# Side chains at a nanobody interface with a BON domain protein

The target is a BON domain-containing protein from Mucilaginibacter.

Target sequence: MRADDKILKYIREELKWEPLLHDLCIAVAVKNGIVTLSGKTSGYRARRAATQAAGRVKGVKIIVDKIEVCLPVYDCLDDRIINIEITNALHWHGIVPSDKITATVKHGIVTLTGEADEPYQLETAINAISHLRGIKDIINHITIQQHPDALHRHREQAPGEYHN

Starting nanobody, numbered sequentially along the chain: QVQLQESGGGLVQAGDSLRLSCAASGRISSNNPMGWFRQAPGKEREFVAASNRYTYVADSVKGRFTISRNNAKNTVYLQMNSLKPEDTAVYYCVAAGRPSRPIYVSSSDFDYWGQGTQVTVSS

Backbone model:
Amino acid sequence: MRADDKILKYIREELKWEPLLHDLCIAVAVKNGIVTLSGKTSGYRARRAATQAAGRVKGVKIIVDKIEVCLPVYDCLDDRIINIEITNALHWHGIVPSDKITATVKHGIVTLTGEADEPYQLETAINAISHLRGIKDIINHITIQQHPDALHRHREQAPGEYHN
Amino acid sequence: QVQLQESGGGLVQAGDSLRLSCAASGRISSNNPMGWFRQAPGKEREFVAASNRYTYVADSVKGRFTISRNNAKNTVYLQMNSLKPEDTAVYYCVAAGRPSRPIYVSSSDFDYWGQGTQVTVSS
Repeated sequence: MRADDKILKYIREELKWEPLLHDLCIAVAVKNGIVTLSGKTSGYRARRAATQAAGRVKGVKIIVDKIEVCLPVYDCLDDRIINIEITNALHWHGIVPSDKITATVKHGIVTLTGEADEPYQLETAINAISHLRGIKDIINHITIQQHPDALHRHREQAPGEYHN
Repeated sequence: QVQLQESGGGLVQAGDSLRLSCAASGRISSNNPMGWFRQAPGKEREFVAASNRYTYVADSVKGRFTISRNNAKNTVYLQMNSLKPEDTAVYYCVAAGRPSRPIYVSSSDFDYWGQGTQVTVSS
């Protein structure tokens, strides 16, 4: 069996057992370790679960995500409502510098702009909003900036975060 | 952390070649994906190319653009051949903050972004 055929088989197994992809049909193509995922999911969180599942497979070099998010009618929200929910979610976390991050939403596509101090703040921001209704994609335009003063102060943004 | 410095942009004629480079400072290894996005006026940021142990170039520039990497210098290069006016954009160097075996073709998977370098291709 060729290496690409093994990768394809294992990706299909990872997708089959992924709970968020239940009853979804995700097409998988593999060529020279380049994986292209296509098809439809009912939300952004399921789309991310598919790419992460494929990324766990040995031999995968590149993941090209062409999955389309097709929201059920009851999850189709006005972009202004989605933006309010995003703003509230980011503010509620306390770790994310919500006064330095702006979200814009267009047709369910979220673009995050602004600045963060550390990469984990970006990851936290994406995780905090990835389950919100109406989101089809999250585009990162955040710049990570290191501020020496932030390292000298005793700053605890949220319980449970480990010291960096 | 990581700081990215792009260079090599400029004004060129259609059909010309140009080479962009991006040096990374800070804690980054050959397993941290590095690459390039671009943003044309009035358009969304678009993936161009990325490299870790492997390389990938977007379909829109495949055959014309090549990415290479000097891991000893933590420097990634974008060789752009047969430039067209539609290649006019600000080109951003990008890097992931964590090592990743696969390269994910998504802006949300790149933590560090350079300030960008302008490439203008006149007809």

None of these binders has been made or tested, so every structure and binding effect here is a prediction.

## The CDR2 and CDR3 loops

Problem: What is the effect of phenylalanine in place of Tyr112, in the binder's CDR3?

Solution: The variant is about as good a predicted binder as the starting design, which remains the template for further mutations. Either ring packs against the target's Pro119 and Ile144, so the hydroxyl appears dispensable. The binder's Asp111 also gains contact with target Leu122.

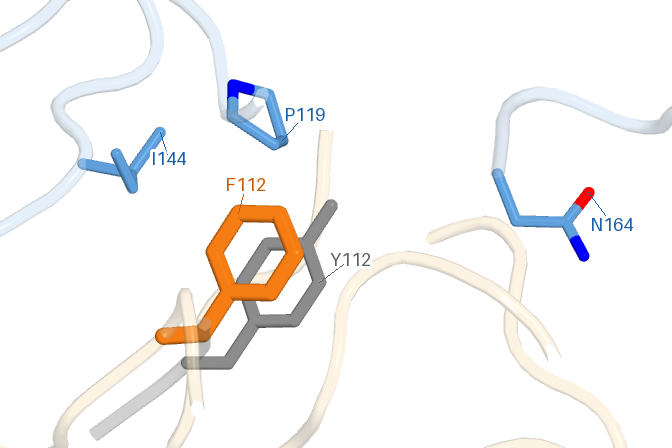
Phenylalanine in place of Tyr112 near target Pro119 and Ile144, with the old side chain gray, the new one orange and target residues blue. In every panel, a dashed line is a polar contact in that particular model; some don't hold up in repeat predictions, and the text doesn't count them.

Problem: How does CDR2 respond to glutamine in place of Tyr56?

Solution: This is a far poorer predicted binder, and it is dropped. Tyr56 covers a hydrophobic strand surface formed by the target's Ile34, Ile62 and Val64. With glutamine, no reliable binding arrangement emerges, probably because a flexible polar amide cannot replace the broad ring.

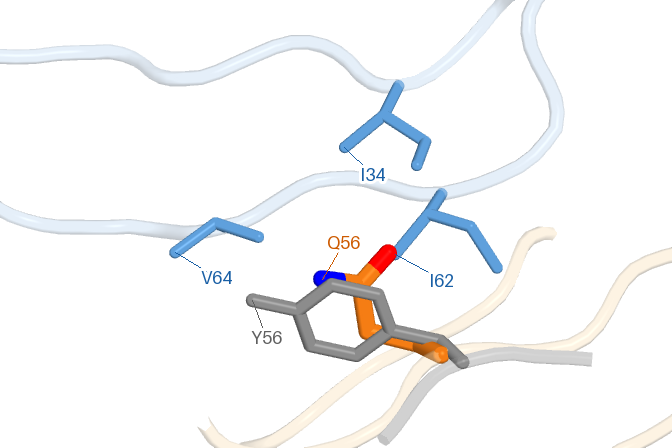
Glutamine in place of Tyr56, overlaid on the template's pose, with target Ile34, Ile62 and Val64.

Problem: What follows from lysine in place of Asp111, in CDR3?

Solution: The result is a poorer predicted binder, so the template stands. Aspartate rests against target Pro119. Lysine keeps that contact, reaches Leu122 and forms a salt bridge with Glu123, while binder Ser108 gains a hydrogen bond to target Tyr44. These gains do not explain the decline.

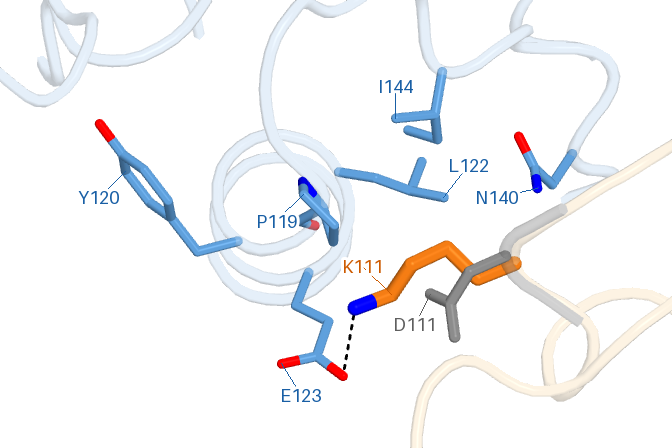
Lysine in place of Asp111, with target Pro119, Leu122 and Glu123.

Problem: What does glutamate in place of Pro102 do in CDR3?

Solution: It yields a far poorer predicted binder and is discarded. Proline nestles against the target's Gly55, Val60 and Ile63, whereas the variant cannot be placed with confidence. Burying a charge on this nonpolar patch is likely to be costly.

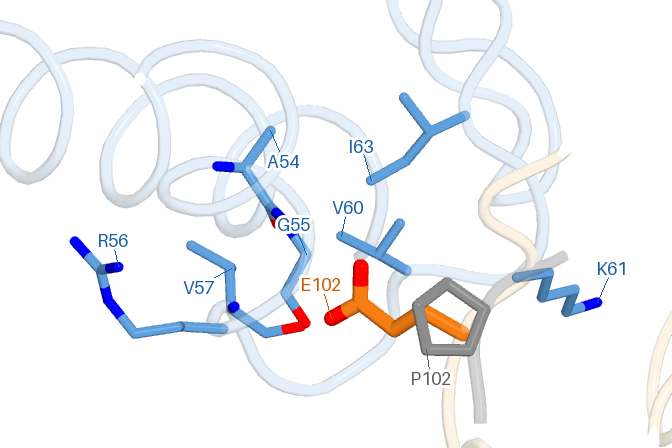
Glutamate in place of Pro102, overlaid on the template's pose, with target Gly55, Val60 and Ile63.

Problem: How does the binder fare with proline in place of Ser107, also in CDR3?

Solution: A poorer predicted binder results, and serine stays. Ser107 hydrogen-bonds to the backbone of target Asn140, which proline only grazes. Proline has no hydrogen-bond donor, a plausible cause of the loss.

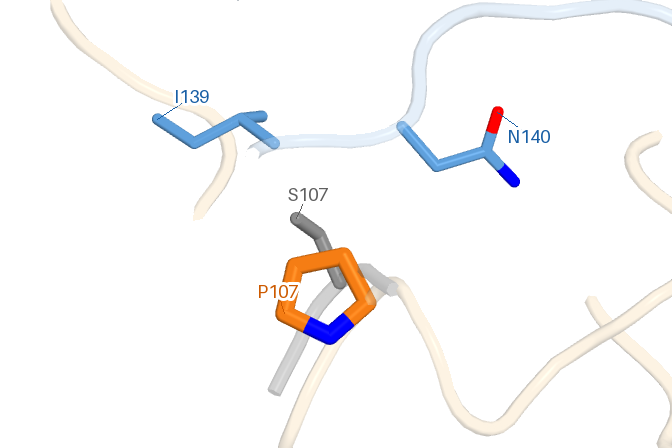
Proline in place of Ser107, with target Ile139 and Asn140.

Problem: What happens with arginine in place of Tyr54, in CDR2?

Solution: The variant is a much poorer predicted binder and is set aside. The tyrosine lies against target Lys61, but arginine leaves the binding geometry uncertain. A ring can shelter lysine's hydrocarbon stem, while another positive charge may repel its tip.

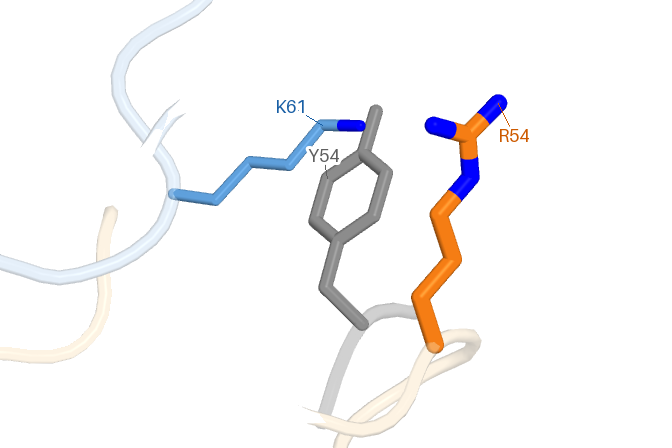
Arginine in place of Tyr54, with target Lys61.

## The later stretch of CDR3 and the side of CDR2

Problem: What changes with threonine in place of Ser108, in CDR3?

Solution: This mutation makes a better predicted binder, which becomes the template. Serine only brushes the target's Tyr44, Arg48, Ile126, Ile138 and Asn140. Threonine packs against Ile126 on a helix and Ile138 on a strand, suggesting that its extra methyl fills a small hydrophobic gap. The gain comes even though binder Asp109 loses its salt bridge with target Arg48.

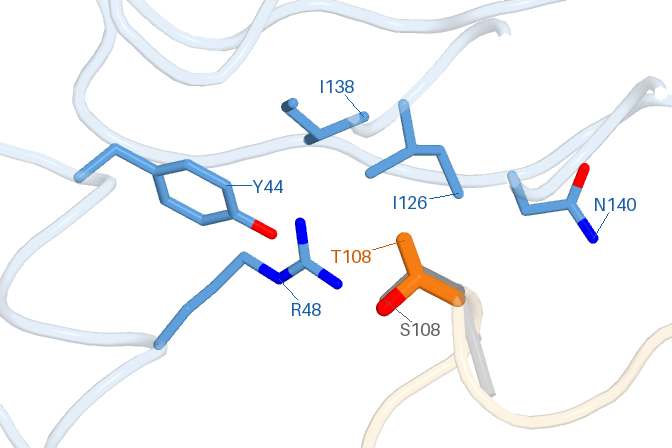
Threonine in place of Ser108, with target Tyr44, Arg48, Ile126, Ile138 and Asn140.

Problem: What is the outcome of leucine in place of Phe110, in CDR3?

Solution: Leucine gives a far poorer predicted binder and is not kept. Phe110 hydrogen-bonds to target Asn140 through its backbone, and the variant has no dependable pose. Leucine offers the same backbone, so that contact does not explain the result. The ring may instead support the loop's shape.

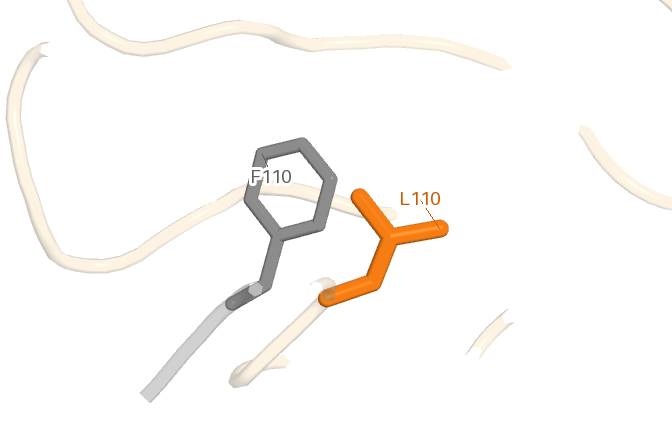
Leucine in place of Phe110, with no target residue near enough to be drawn.

Problem: How does lysine in place of Arg53, in CDR2, compare?

Solution: The variant is a comparable predicted binder, and the template is unchanged. Neither side chain holds a lasting contact with the target, and the charge is conserved. Binder Pro102 loses contact with target Gly55 at no evident cost.

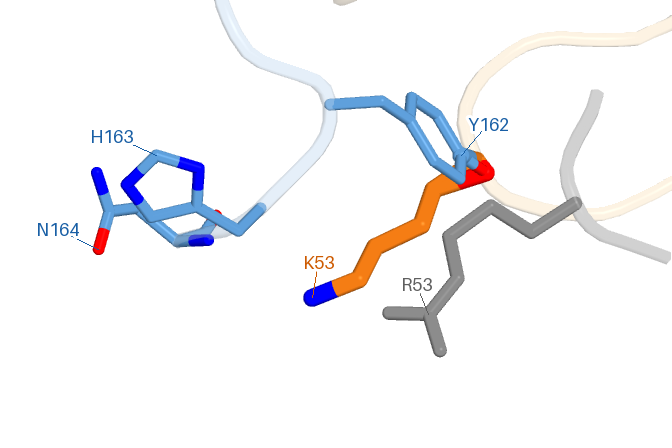
Lysine in place of Arg53, with target Tyr162, His163 and Asn164.

Problem: What does arginine in place of Asp111 do to the template?

Solution: It makes a far poorer predicted binder and is rejected. Aspartate's contact with target Pro119 gives way to arginine packing against Leu122. Together with the lysine variant, this suggests that long, positive side chains fit badly here, despite the target's nearby Glu123.

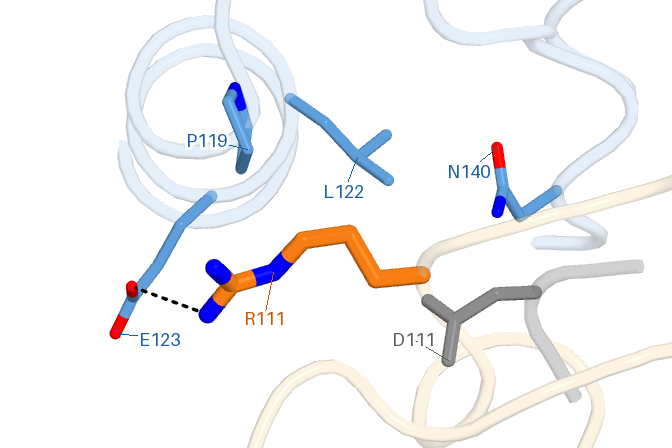
Arginine in place of Asp111, with target Pro119, Leu122 and Glu123.

Problem: And what about serine in place of Asp111?

Solution: Serine produces a better predicted binder and joins Thr108 in the template. It touches target Pro119 as aspartate does, while binder Tyr104 loses contact with target Thr51, so the contacts give no clear reason. A small neutral residue may avoid both crowding and repulsion from target Glu123.

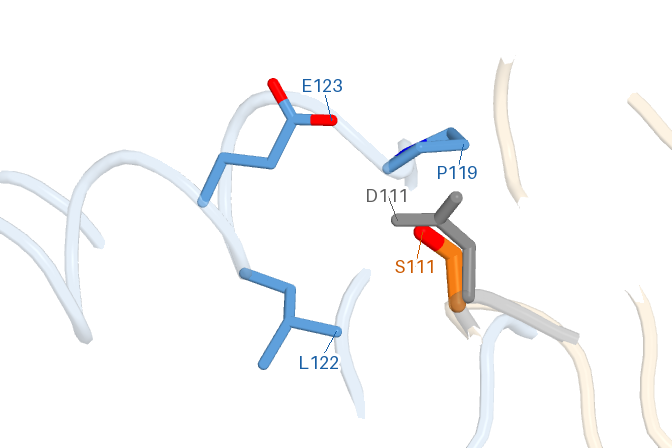
Serine in place of Asp111, with target Pro119, Leu122 and Glu123.

Problem: What comes of tyrosine in place of Thr108?

Solution: The variant is a far poorer predicted binder, so threonine stays. Tyrosine keeps contact with target Ile126 and hydrogen-bonds to Arg48, but leaves Ile138, and the whole binder shifts. Binder Ser107 and Phe110 lose their hydrogen bonds to target Asn140, and Ser111 leaves Pro119.

New contacts do not compensate: binder Asp59 forms a salt bridge with target Lys66, and binder Ser107 and Trp113 meet target Ile139 and His141, respectively. The ring seems too large for the space threonine fills.

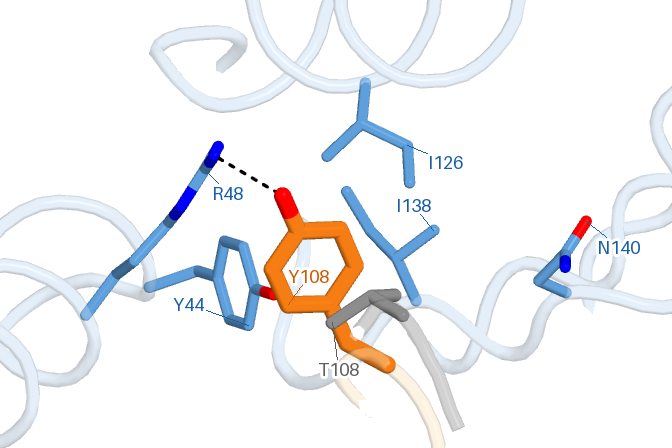
Tyrosine in place of Thr108, with target Arg48, Ile126, Ile138 and Asn140.

## Along CDR3 and across to CDR2

Problem: What is the effect of valine in place of Pro102?

Solution: This is a better predicted binder, and Val102 enters the template. Like proline, valine packs against target Val60 and Ile63, but it touches Ile62 instead of Gly55. Binder Arg101 gains hydrogen bonds to the backbone of target Gly55 and Val60, and binder Tyr104 now covers Gly55. Binder Gln1 loses contact with target Gln146.

Valine stays nonpolar, unlike glutamate, and favors an extended backbone, which may help the loop settle along the target's strand.

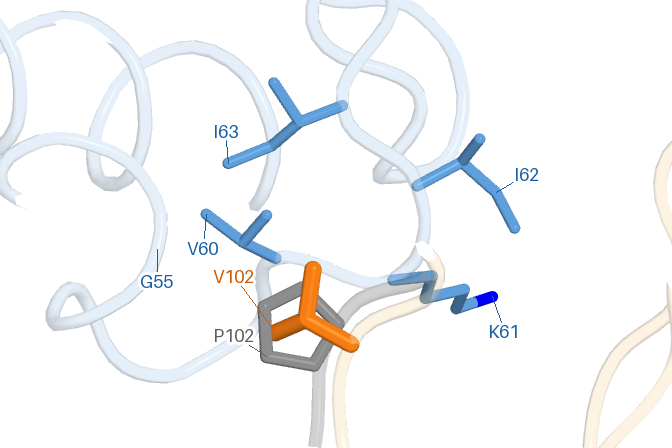
Valine in place of Pro102, with target Gly55, Val60, Ile62 and Ile63.

Problem: How does CDR3 take tryptophan in place of Asp109?

Solution: The variant is neither a better nor a poorer predicted binder, and it is not adopted. Aspartate has no persistent contact in this template, whereas tryptophan lies against the target's helical Arg48 and Gln52. Binder Gln1 and Tyr104 also regain target Gln146 and Thr51, respectively. Covering polar, probably exposed side chains seems to add little.

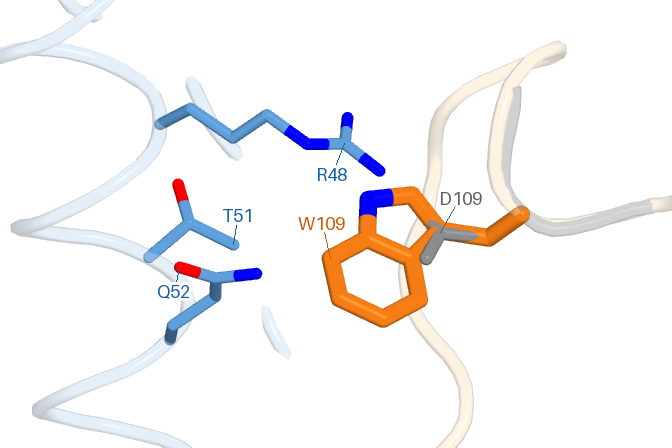
Tryptophan in place of Asp109, with target Arg48, Thr51 and Gln52.

Problem: What follows from lysine in place of Tyr112?

Solution: Lysine makes a poorer predicted binder, and tyrosine is retained. Contact with target Ile144 survives, but contact with Pro119 is lost, and a new backbone hydrogen bond from binder Ser107 to target Asn140 does not make up for it. Since phenylalanine is tolerated, a ring spanning both residues appears to matter.

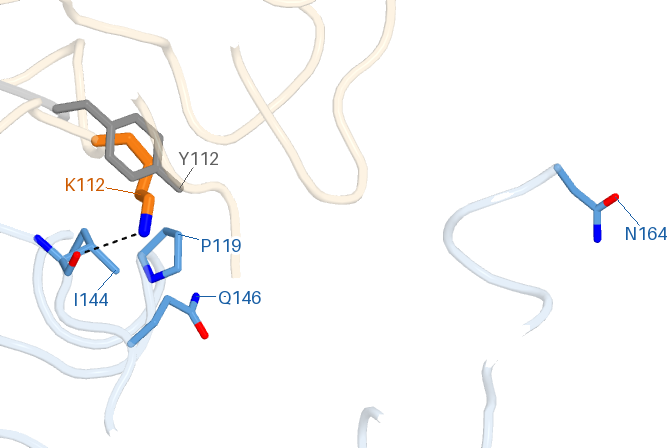
Lysine in place of Tyr112, with target Pro119, Ile144 and Gln146.

Problem: How does tryptophan in place of Tyr54 fare?

Solution: It gives an equally good predicted binder, or nearly so, leaving the template as it is. Both rings rest on target Lys61. Given the arginine result, an uncharged aromatic face seems more important than its exact size.

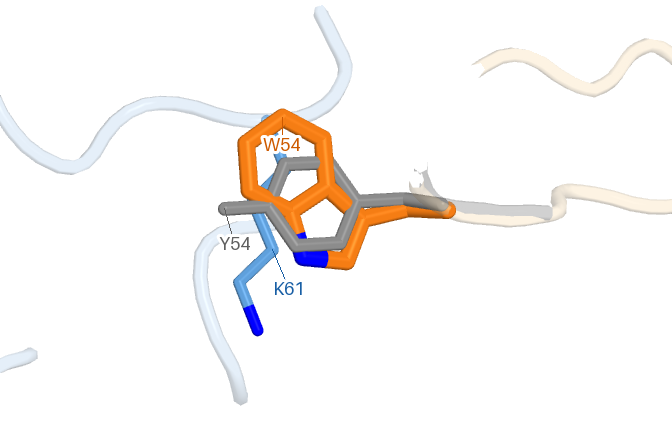
Tryptophan in place of Tyr54, with target Lys61.

Problem: What happens with glutamine in place of Ser107?

Solution: The variant is a similar predicted binder and is not carried forward. Glutamine preserves serine's hydrogen bond to the backbone of target Asn140, adds one to that of Ile138 and packs against Ile139. Binder Arg45 also bonds to the Asn140 backbone, and binder Val105 packs against target Ile63. However, binder Thr108 leaves Ile138 and Phe110 loses its bond to Asn140, so gains and losses may cancel.

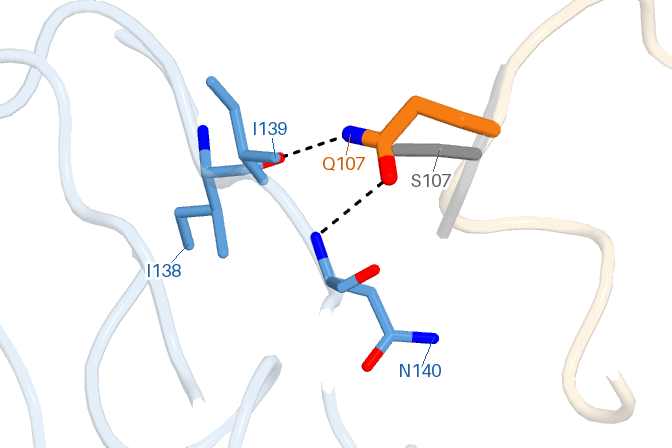
Glutamine in place of Ser107, with target Ile138, Ile139 and Asn140.

Problem: What does proline in place of Ser107 do now that the template carries Val102, Thr108 and Ser111?

Solution: Once again it is a poorer predicted binder, and serine stays. The hydrogen bond to target Asn140 dwindles to a glancing contact. Binder Thr108 trades its packing on target Ile138 for a hydrogen bond to that residue's backbone, while binder Tyr104 and Asp109 recover their contacts with target Thr51 and Arg48, respectively. None of this appears to replace the missing donor.

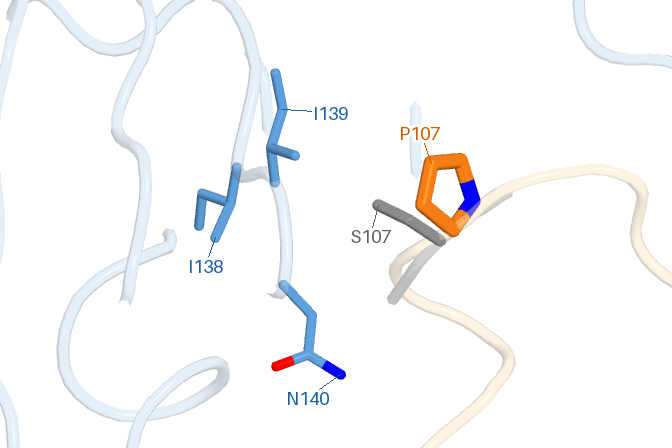
Proline in place of Ser107, with target Ile138, Ile139 and Asn140.

## What this target wants from a binder

The best design carries valine in place of Pro102, threonine in place of Ser108 and serine in place of Asp111. It is a far better predicted binder than the starting design, with a confidently modelled interface.

Final sequence: QVQLQESGGGLVQAGDSLRLSCAASGRISSNNPMGWFRQAPGKEREFVAASNRYTYVADSVKGRFTISRNNAKNTVYLQMNSLKPEDTAVYYCVAAGRPSRVIYVSSTDFSYWGQGTQVTVSS

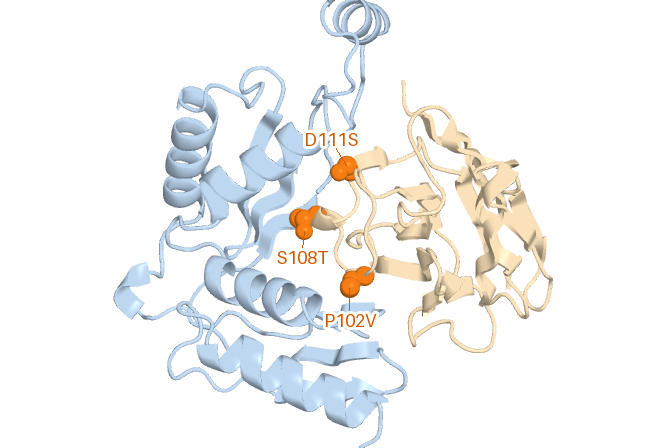
The final complex, with the target pale blue, the binder pale orange and side chains that differ from the start as orange spheres.

CDR3 carries most of the modelled interface. Binder Ile103 and Val105 pair backbone to backbone with the target's Lys61 to Ile63 segment, binder Arg101 bonds to the backbone of target Gly55, Val57 and Val60, and binder Arg98 forms a salt bridge with target Glu123. These binder positions are not varied here, so their side-chain preferences remain open.

Elsewhere, the predictions favor aromatic rings at binder position 54 against target Lys61, at 56 over Ile34, Ile62 and Val64, and at 112 across Pro119 and Ile144, along with phenylalanine at 110. They favor compact side chains in between: nonpolar valine at 102, threonine at 108 against the target's isoleucines and neutral serine at 111. Position 107 does best with a hydrogen-bond donor for the target's Asn140 backbone, while 53 and 109 tolerate the mutations tried.

The predictions argue against replacing those rings with flexible side chains, and against a negative charge at 102, proline at 107, a bulky ring at 108 or a long positive side chain at 111. Added contacts alone do not make a better predicted binder, particularly when they displace the hydrogen bonds to target Asn140.